The starting design, a 118-residue nanobody, sat against a strand and the neighboring loops of its target, an ArnR1-like winged helix-turn-helix domain-containing protein from Candidatus Thorarchaeota. All structures and outcomes here were predicted computationally, and none has been tested experimentally.

Target sequence: MDFILQPSVWGILMELKWGDRFERDLIEKIPQEGIAFDEIRDRLLELGLVYRFRGGQNSPYLCLTDKGQLLMDRLIQAQDILDSDDSI

Starting nanobody: QVQLQESGGGLVQAGGSLRLSCAASGYTISDYINGWYRQAPGKEREFVAAIFSEGKTSYADSVKGRFTISRDNAKNTVYLQMNSLKPEDTAVYYCAAQGYKTLEILYWGQGTQVTVSS

Structure prediction before any mutation:
Amino acid sequence: MDFILQPSVWGILMELKWGDRFERDLIEKIPQEGIAFDEIRDRLLELGLVYRFRGGQNSPYLCLTDKGQLLMDRLIQAQDILDSDDSI
Amino acid sequence: QVQLQESGGGLVQAGGSLRLSCAASGYTISDYINGWYRQAPGKEREFVAAIFSEGKTSYADSVKGRFTISRDNAKNTVYLQMNSLKPEDTAVYYCAAQGYKTLEILYWGQGTQVTVSS
């Protein structure tokens, strides 16, 4: 769980929540410090959260699996609860 | 012997529809990522659509809402339904099979020409 919540990993998953992406575009979203993109991608593949497939111009695409989509739906719901303002 | 045979291409008027078929032999399509790619004259081959083992699909932005990839595992055949065709869709369309552990396309079809007239 702590892996998913790291800023670079979360950022990648949030991008993929809204659509399939070239890996090159995802690399632009990660901080220069921290986990290398290739390590993040390989861990996401191992967890069954993404598919990796050949995009145009031989460039790799990523998209969420059904498992990955469900995980992100639940985490976004949890974030919305945390961010809601129900002060009395 | 692995073979991929595309069919269903041809000449169609803009706004029309075509359905491409890709009959596979020598392997089981549900074990692979099945995709459609296209190549217009003077352009690089580009991704069009993919279907994964669980049935999830992915589309290039230029075809979303107009094209639908599907498969029939019993016939070992992949389909591409193309609606609302535009002259920009004119290309040779290839079906392809990719493994889950590599980006290499393991099998390509020979291609089928789709020409959309204005």
């Amino acid at each position: 769980m702590d892996f998913i919540l790291q800023p670079s990993v979360w950022g990648i998953l949030m991008e993929l929540k809204w659509g399939d992406r070239f890996e090159r575009d995802l690399i632009e979203k990660i901080p220069q410090e921290g986990i290398a993109f290739d390590e993040i991608r390989d861990r996401l593949l191992e967890l069954g959260l993404v598919y990796r497939f050949r995009g145009g111009q031989n460039s790799p695409y990523l998209c969420l699996t059904d498992k990955g989509q469900l995980l992100m739906d639940r985490l976004i719901q949890a974030q919305d609860i945390l961010d809601s303002d129900d002060s009395i | 012997q692995v073979q991929l045979q595309e069919s269903g291409g041809g000449l169609v008027q803009a706004g029309g529809s075509l359905r491409l078929s890709c009959a596979a032999s020598g392997y089981t399509i549900s074990d692979y990522i099945n995709g459609w790619y296209r190549q217009a004259p003077g352009k690089e081959r580009e991704f069009v659509a993919a279907i994964f083992s669980e049935g999830k699909t992915s589309y290039a932005d230029s075809v979303k809402g107009r094209f639908t990839i599907s498969r029939d595992n019993a016939k070992n055949t992949v389909y591409l339904q193309m609606n609302s065709l535009k002259p920009e869709d004119t290309a040779v369309y290839y079906c392809a099979a990719q493994g889950y552990k590599t980006l290499e396309i393991l099998y390509w079809g020979q291609g089928t020409q789709v020409t959309v007239s204005s």

Numbering is sequential along each chain and follows no antibody scheme. Residues belong to the nanobody unless marked as the target's.

The site centered on target Y51, R52 and F53. CDR2 covered the two aromatic rings and reached target D20 and D66, while CDR3 lay along target Y51 to R54. From the framework, F47 rested on target F53 and G55, and Y37 hydrogen-bonded to the backbone of target R54. Each round mutated the best design so far, called the parent.

Round 1 tried S53I+Y100T, where S53 grazed target Y51 and Y100 packed against it. Predicted binding was reduced. The variant could not be placed reliably, but losing the tyrosine may have left the target's ring less well covered.

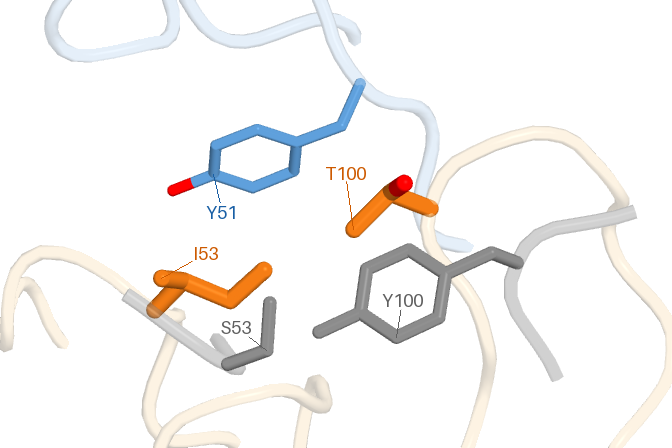
S53I+Y100T near target Y51, with old side chains in gray, new ones in orange and the target in blue. These views use one predicted model apiece and draw its polar contacts as dashes; the discussion ignores those that don't recur across predictions.

Round 2 made S53D+L103I. S53 only brushed target Y51, while L103 lay against target R52, F53 and P60. The modelled interface improved, and this became the parent. D53 hydrogen-bonded to target Y51, and I103 added target R54 to the leucine's contacts. Either gain could have helped.

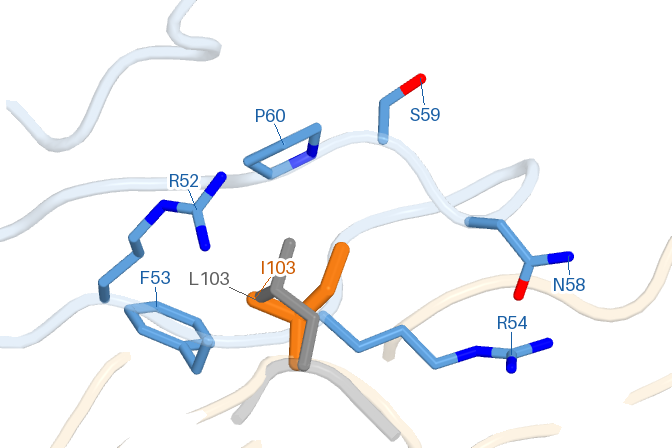
L103I beside target R52, F53, R54 and P60.

In round 3, Y100R+K101R replaced the tyrosine on target Y51 and a lysine with no steady partner. Predicted affinity decreased. R100 only skimmed target L45 and R52, R101 hardly reached target R52, and W108 came away from target R54. Firm packing had apparently been traded for glancing contacts.

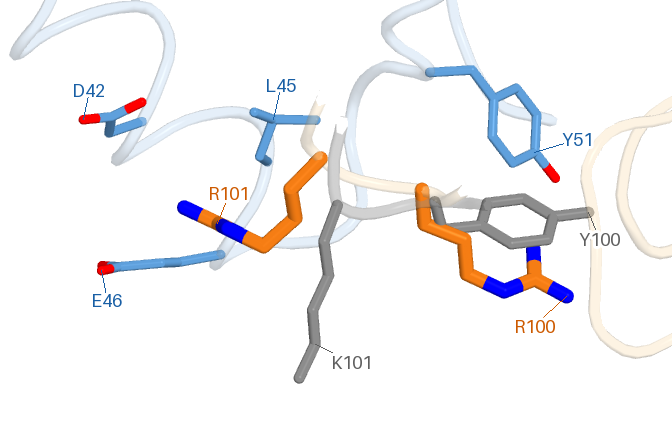
Y100R+K101R with target D42, L45, E46 and Y51.

Round 4, Y100R+K101R+T102V, repeated that pair and also changed T102, which had no lasting contact. It was strongly disfavored by the calculation, and no dependable pose emerged. Only the valine differed from round 3, so it seems to have added to the cost.

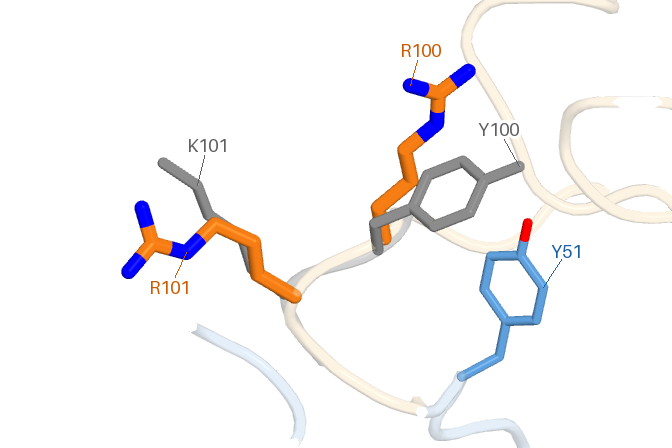
Y100R+K101R near target Y51.

Round 5, F52L+Y100R+K101R, combined the same pair with a change to F52, which touched target Y51, F53 and C63. The set was predicted to diminish binding. Its pose was uncertain, and since the pair had already lost ground alone, the leucine's part was unclear.

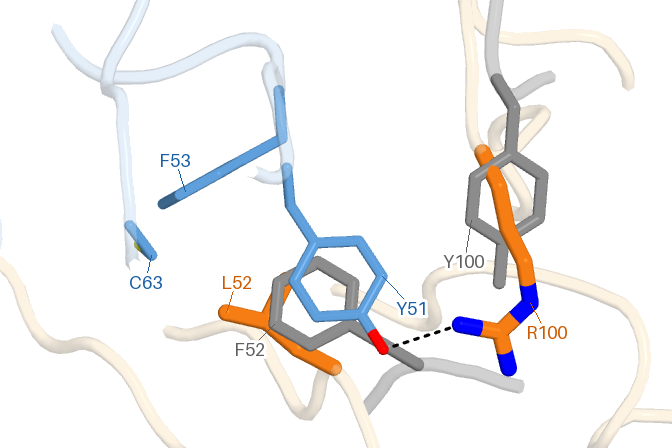
F52L+Y100R with target Y51, F53 and C63.

Round 6 introduced F52P+E54D. Besides F52 on the target's aromatic rings, this altered E54, which hydrogen-bonded to target Y51 and the backbone of target D66, close to that residue's negative charge. Predicted binding was greatly reduced, with no reliable placement. Proline may have distorted CDR2, and the shorter acid may have fallen short of its partners.

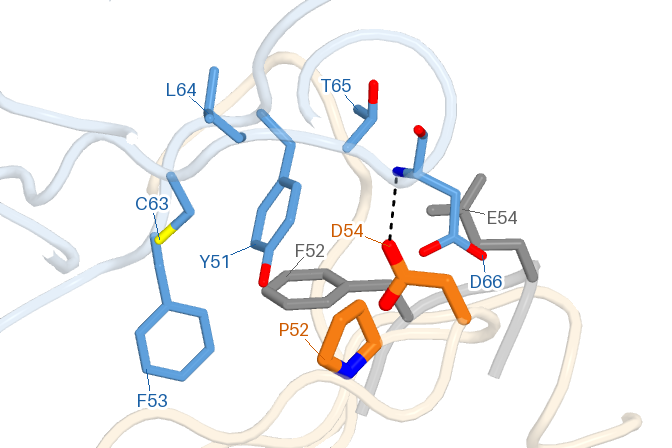
F52P+E54D among target Y51, F53, C63 and D66.

Round 7 tested F52L+Y100R+I103A. F52 and Y100 both touched target Y51, and I103 lay across target R52, F53, R54 and P60. Predicted affinity increased greatly, making this the new parent. The nanobody shifted, and R100 and A103 formed hydrogen bonds from their backbones to target R52 and R54, respectively. R100 packed on target Y51, L52 and I33 covered target Y51 and F53, and F47 reached target G56. Y37 lost its hold on target R54, and the D53 side chain lost its bond to target Y51. Smaller side chains may have let CDR3 settle against the target's strand, though no single mutation can be credited.

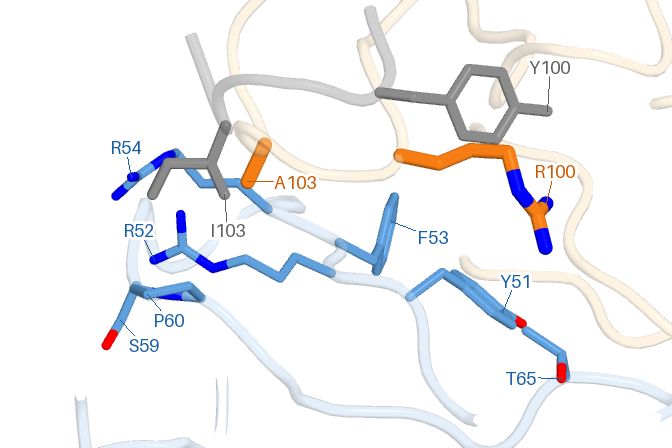
Y100R+I103A along target Y51, R52, F53, R54 and P60.

Round 8 made K56E+R100W+K101L. K56 formed a salt bridge with target D20, while R100 and K101 bonded to target R52 through their backbones. The modelled interface deteriorated sharply. No trustworthy pose remained, but an acid facing target D20 would be expected to turn attraction into repulsion.

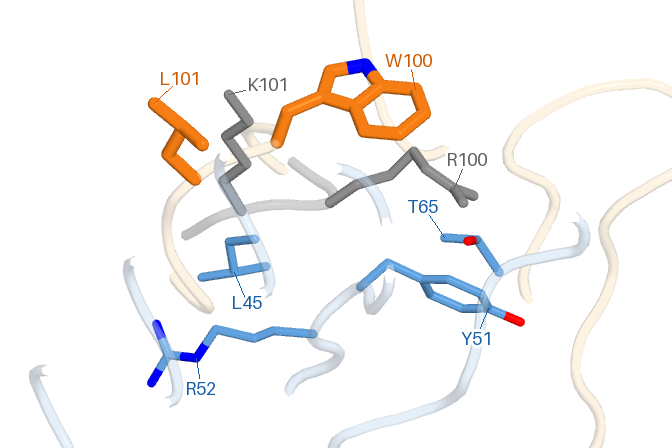
R100W+K101L with target L45, Y51, R52 and T65.

In round 9, K56R+R100N changed the lysine paired with target D20 and the arginine lying on target Y51. Predicted binding was much reduced. R56 kept the salt bridge and added bonds to target Y51 and L64, while N100 kept the backbone bond but no longer covered target Y51. The pose shifted, separating Q98 from target R54 and breaking the backbone bond from D53 to target Y51. These losses probably outweighed the gains.

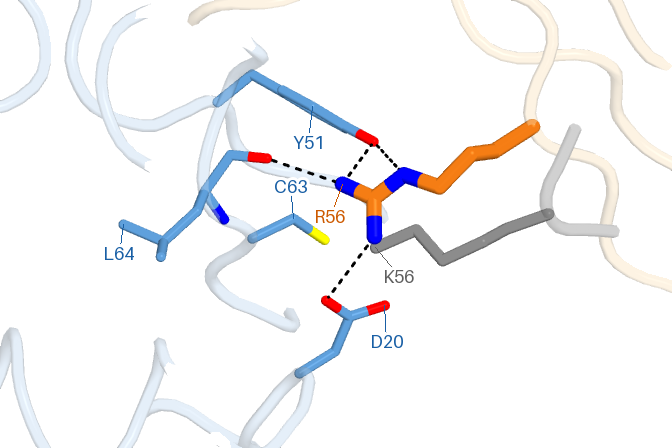
K56R beside target D20, Y51, C63 and L64.

Round 10 tried A50V+E54R, where A50 touched target F53 and E54 sat against the like-charged target D66. The calculation strongly disfavored the pair. R54 nevertheless formed a salt bridge with target D66 and a bond to the backbone of target L64. V50 stayed on target F53, which gained Q98 as a neighbor and lost S58. The valine may have crowded that ring, although the contacts do not clearly explain the drop.

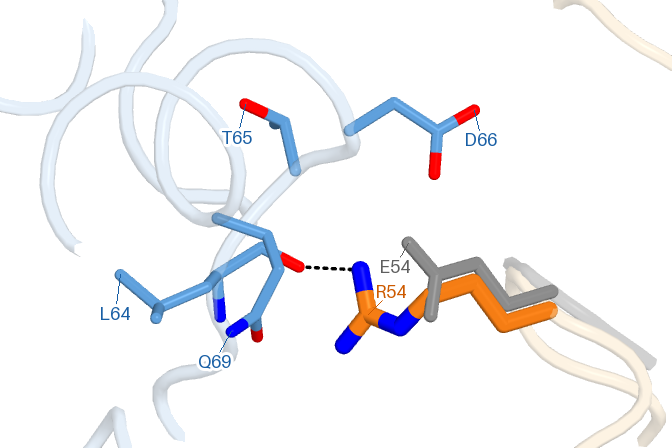
E54R with target L64, T65, D66 and Q69.

Round 11, K56H+S58L+R100I, altered residues contacting target D20, F53 and Y51, respectively. Predicted affinity decreased steeply, and the complex could not be modelled with confidence. A mostly neutral histidine would probably weaken the salt bridge, and leucine may have been too bulky beside target F53.

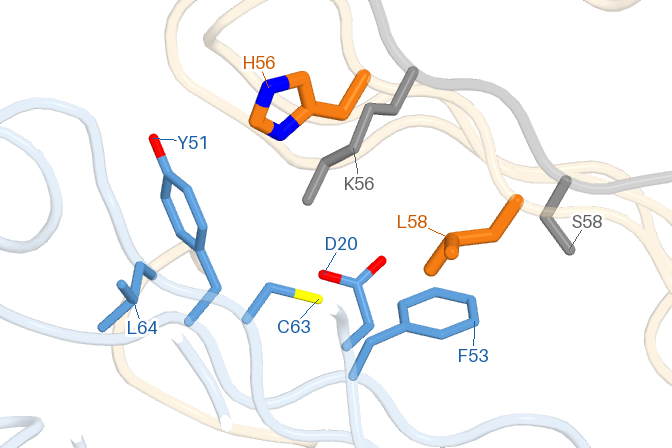
K56H+S58L near target D20, Y51 and F53.

Round 12 introduced L52Y+D53L. L52 lay on target Y51 and F53, and D53, near target D66, held target Y51 through packing and a backbone hydrogen bond. The pair was predicted to diminish binding greatly. With no reliable pose, crowding by two larger side chains is only a possible cause.

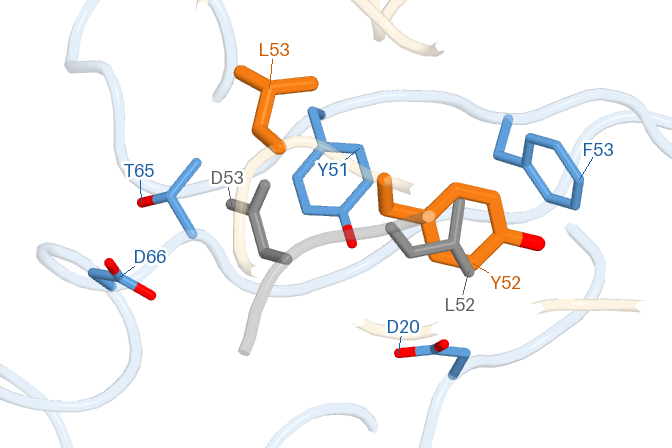
L52Y+D53L laid onto the parent's pose, with target D20, Y51, F53 and D66.

Round 13, L52F+D53L+A103L, changed the same two neighbors of target Y51, along with A103, which contacted target R52, F53 and R54. The modelled interface deteriorated markedly. F52 covered both rings and L103 reached target P60, but L53 had no steady partner, S58 left target F53, and T102 lost its backbone bond to target R52. New bonds from E54 and Q98 did not compensate, suggesting that the compact parent fitted better.

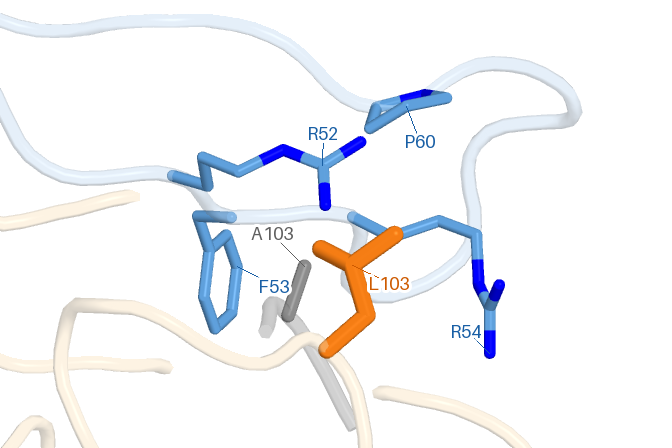
A103L against target R52, F53, R54 and P60.

Round 14 made L52F+E54R+R100Y, replacing two residues on target Y51 and the acid beside target D66. Predicted binding was greatly reduced, and the placement was uncertain. The original aromatics may no longer have suited the shifted pose.

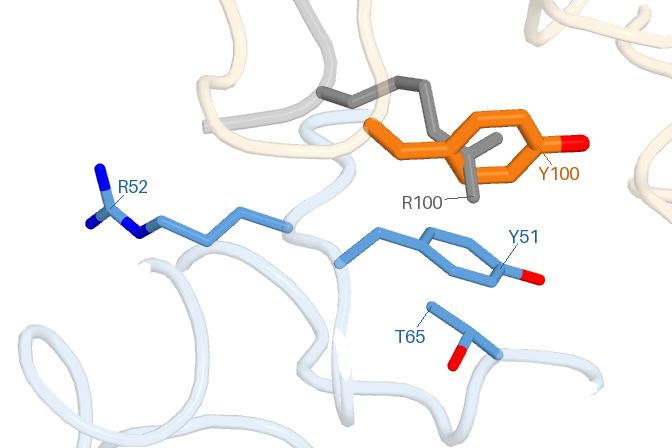
R100Y with target Y51, R52 and T65.

Round 15 tested E54R+L106A. E54 faced the negative charge of target D66, and L106 made no steady contact. The pair was predicted to boost binding and became the parent. R54 formed a salt bridge with target D66 and bonded to the backbone of target L64 and T65, while A106 stayed off the target. Replacing repulsion with attraction is the likeliest reason, which casts suspicion on A50V in round 10, although an indirect effect of L106A is possible.

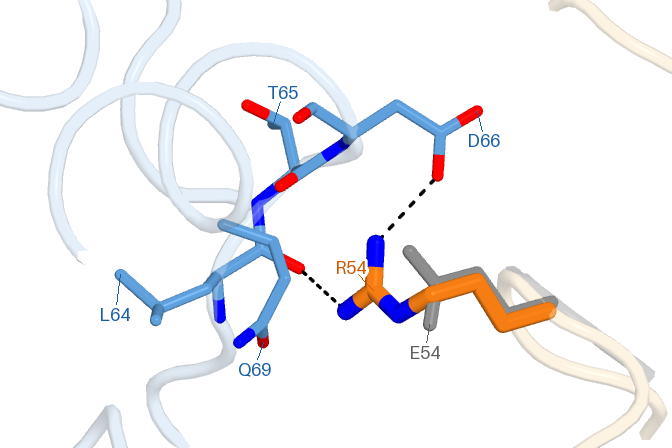
E54R beside target L64, T65, D66 and Q69.

In round 16, G99D+K101R+T102V changed a glycine that grazed target R52 and two residues whose backbones bonded to it, K101 also touching target L45. Predicted binding was essentially unchanged, so the parent stayed. Both backbone bonds survived and D99 remained peripheral. Packing on target L45 was lost, perhaps offset by R54 bonding to target Q69 and A103 meeting target F53.

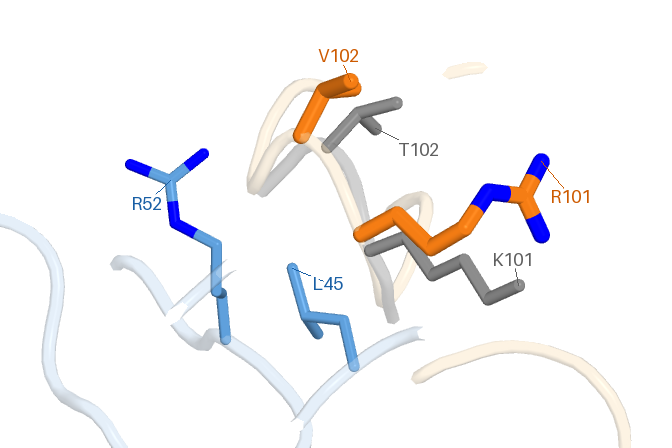
K101R+T102V near target L45 and R52.

Round 17 applied only K101R+T102V, at the same contacts with target L45 and R52. Predicted affinity decreased sharply. R101 kept the lysine's contacts, but V102 lost the backbone bond. R54 gave up target L64, T65 and D66 for target Q69, and gains at Q98 and A103 apparently fell short. Comparison with round 16 suggests that G99D compensated for this pair, though its own slight contact does not explain how.

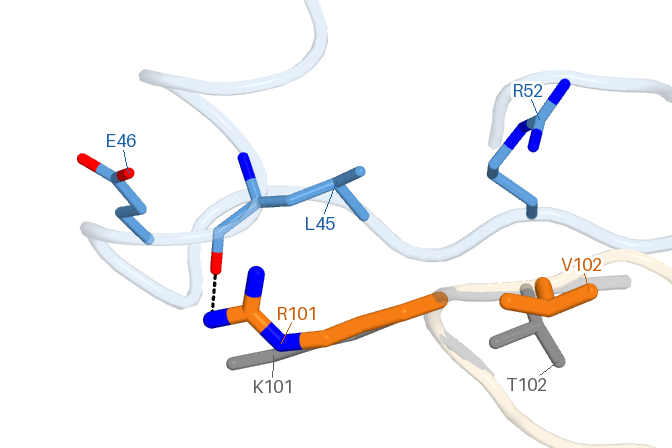
K101R+T102V with target L45, E46 and R52.

Round 18 tried R54G+K101R, changing the arginine paired with target D66 and the lysine on target L45. Predicted binding stayed about level, and the parent was kept. The G54 backbone bonded to target D66, D53 gained contacts with that residue, and R101 added a bond to the backbone of target L45. These may have made up for the missing salt bridge.

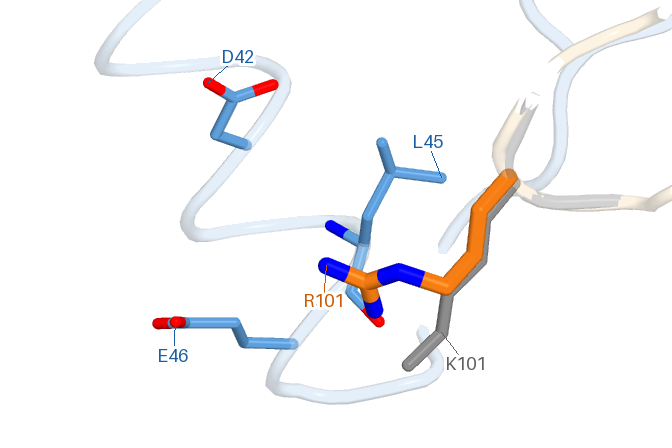
K101R beside target D42, L45 and E46.

Round 19 made L52V+R54L, where L52 rested on target F53 and R54 engaged target L64, T65 and D66. It was heavily disfavored by the calculation. V52 touched target Y51 instead, and L54 found no steady partner. K56 moved against target Y51 as D53 and R100 came off it. Lost polar bonds and rearranged packing probably both contributed.

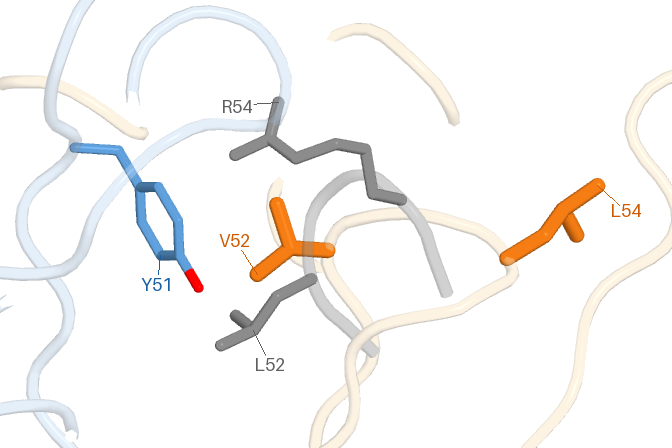
L52V+R54L near target Y51, with the parent laid onto the variant's pose.

The best design came from round 15 and carried F52L+S53D+E54R+Y100R+L103A+L106A relative to the start. Its interface was modelled with confidence, and its predicted binding was greatly improved.

Final nanobody: QVQLQESGGGLVQAGGSLRLSCAASGYTISDYINGWYRQAPGKEREFVAAILDRGKTSYADSVKGRFTISRDNAKNTVYLQMNSLKPEDTAVYYCAAQGRKTAEIAYWGQGTQVTVSS

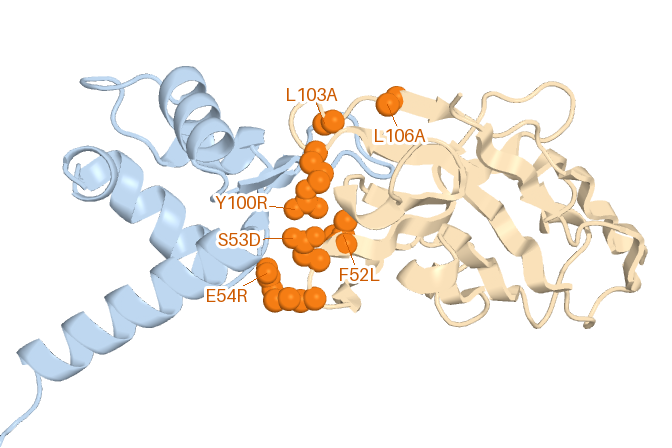
The final complex, with the target in pale blue, the nanobody in pale orange and side chains that differ from the start as orange spheres.

The predictions favor a binder that covers target Y51 and F53 closely and brings its CDR3 backbone alongside target R52 to R54. I33, F47, A50, L52, S58 and Q98 supplied packing, and positions 100 to 103 supplied backbone hydrogen bonds. Leucine at 52, arginine at 100 and alanine at 103 were favored as a set. Around this core, the calculations preferred polar partners: aspartate at 53 by target Y51, lysine at 56 for target D20, and arginine at 54 for target D66, although glycine there was tolerated alongside K101R.

The predictions argue against added bulk at 50, 52, 58 or 103, hydrophobic residues at 53 or 54, proline or valine at 52, replacing K56 or R100 in the shifted pose, and K101R+T102V without G99D. Most of these mutations were tried in combination, so the warnings apply more firmly to the sets than to any one residue.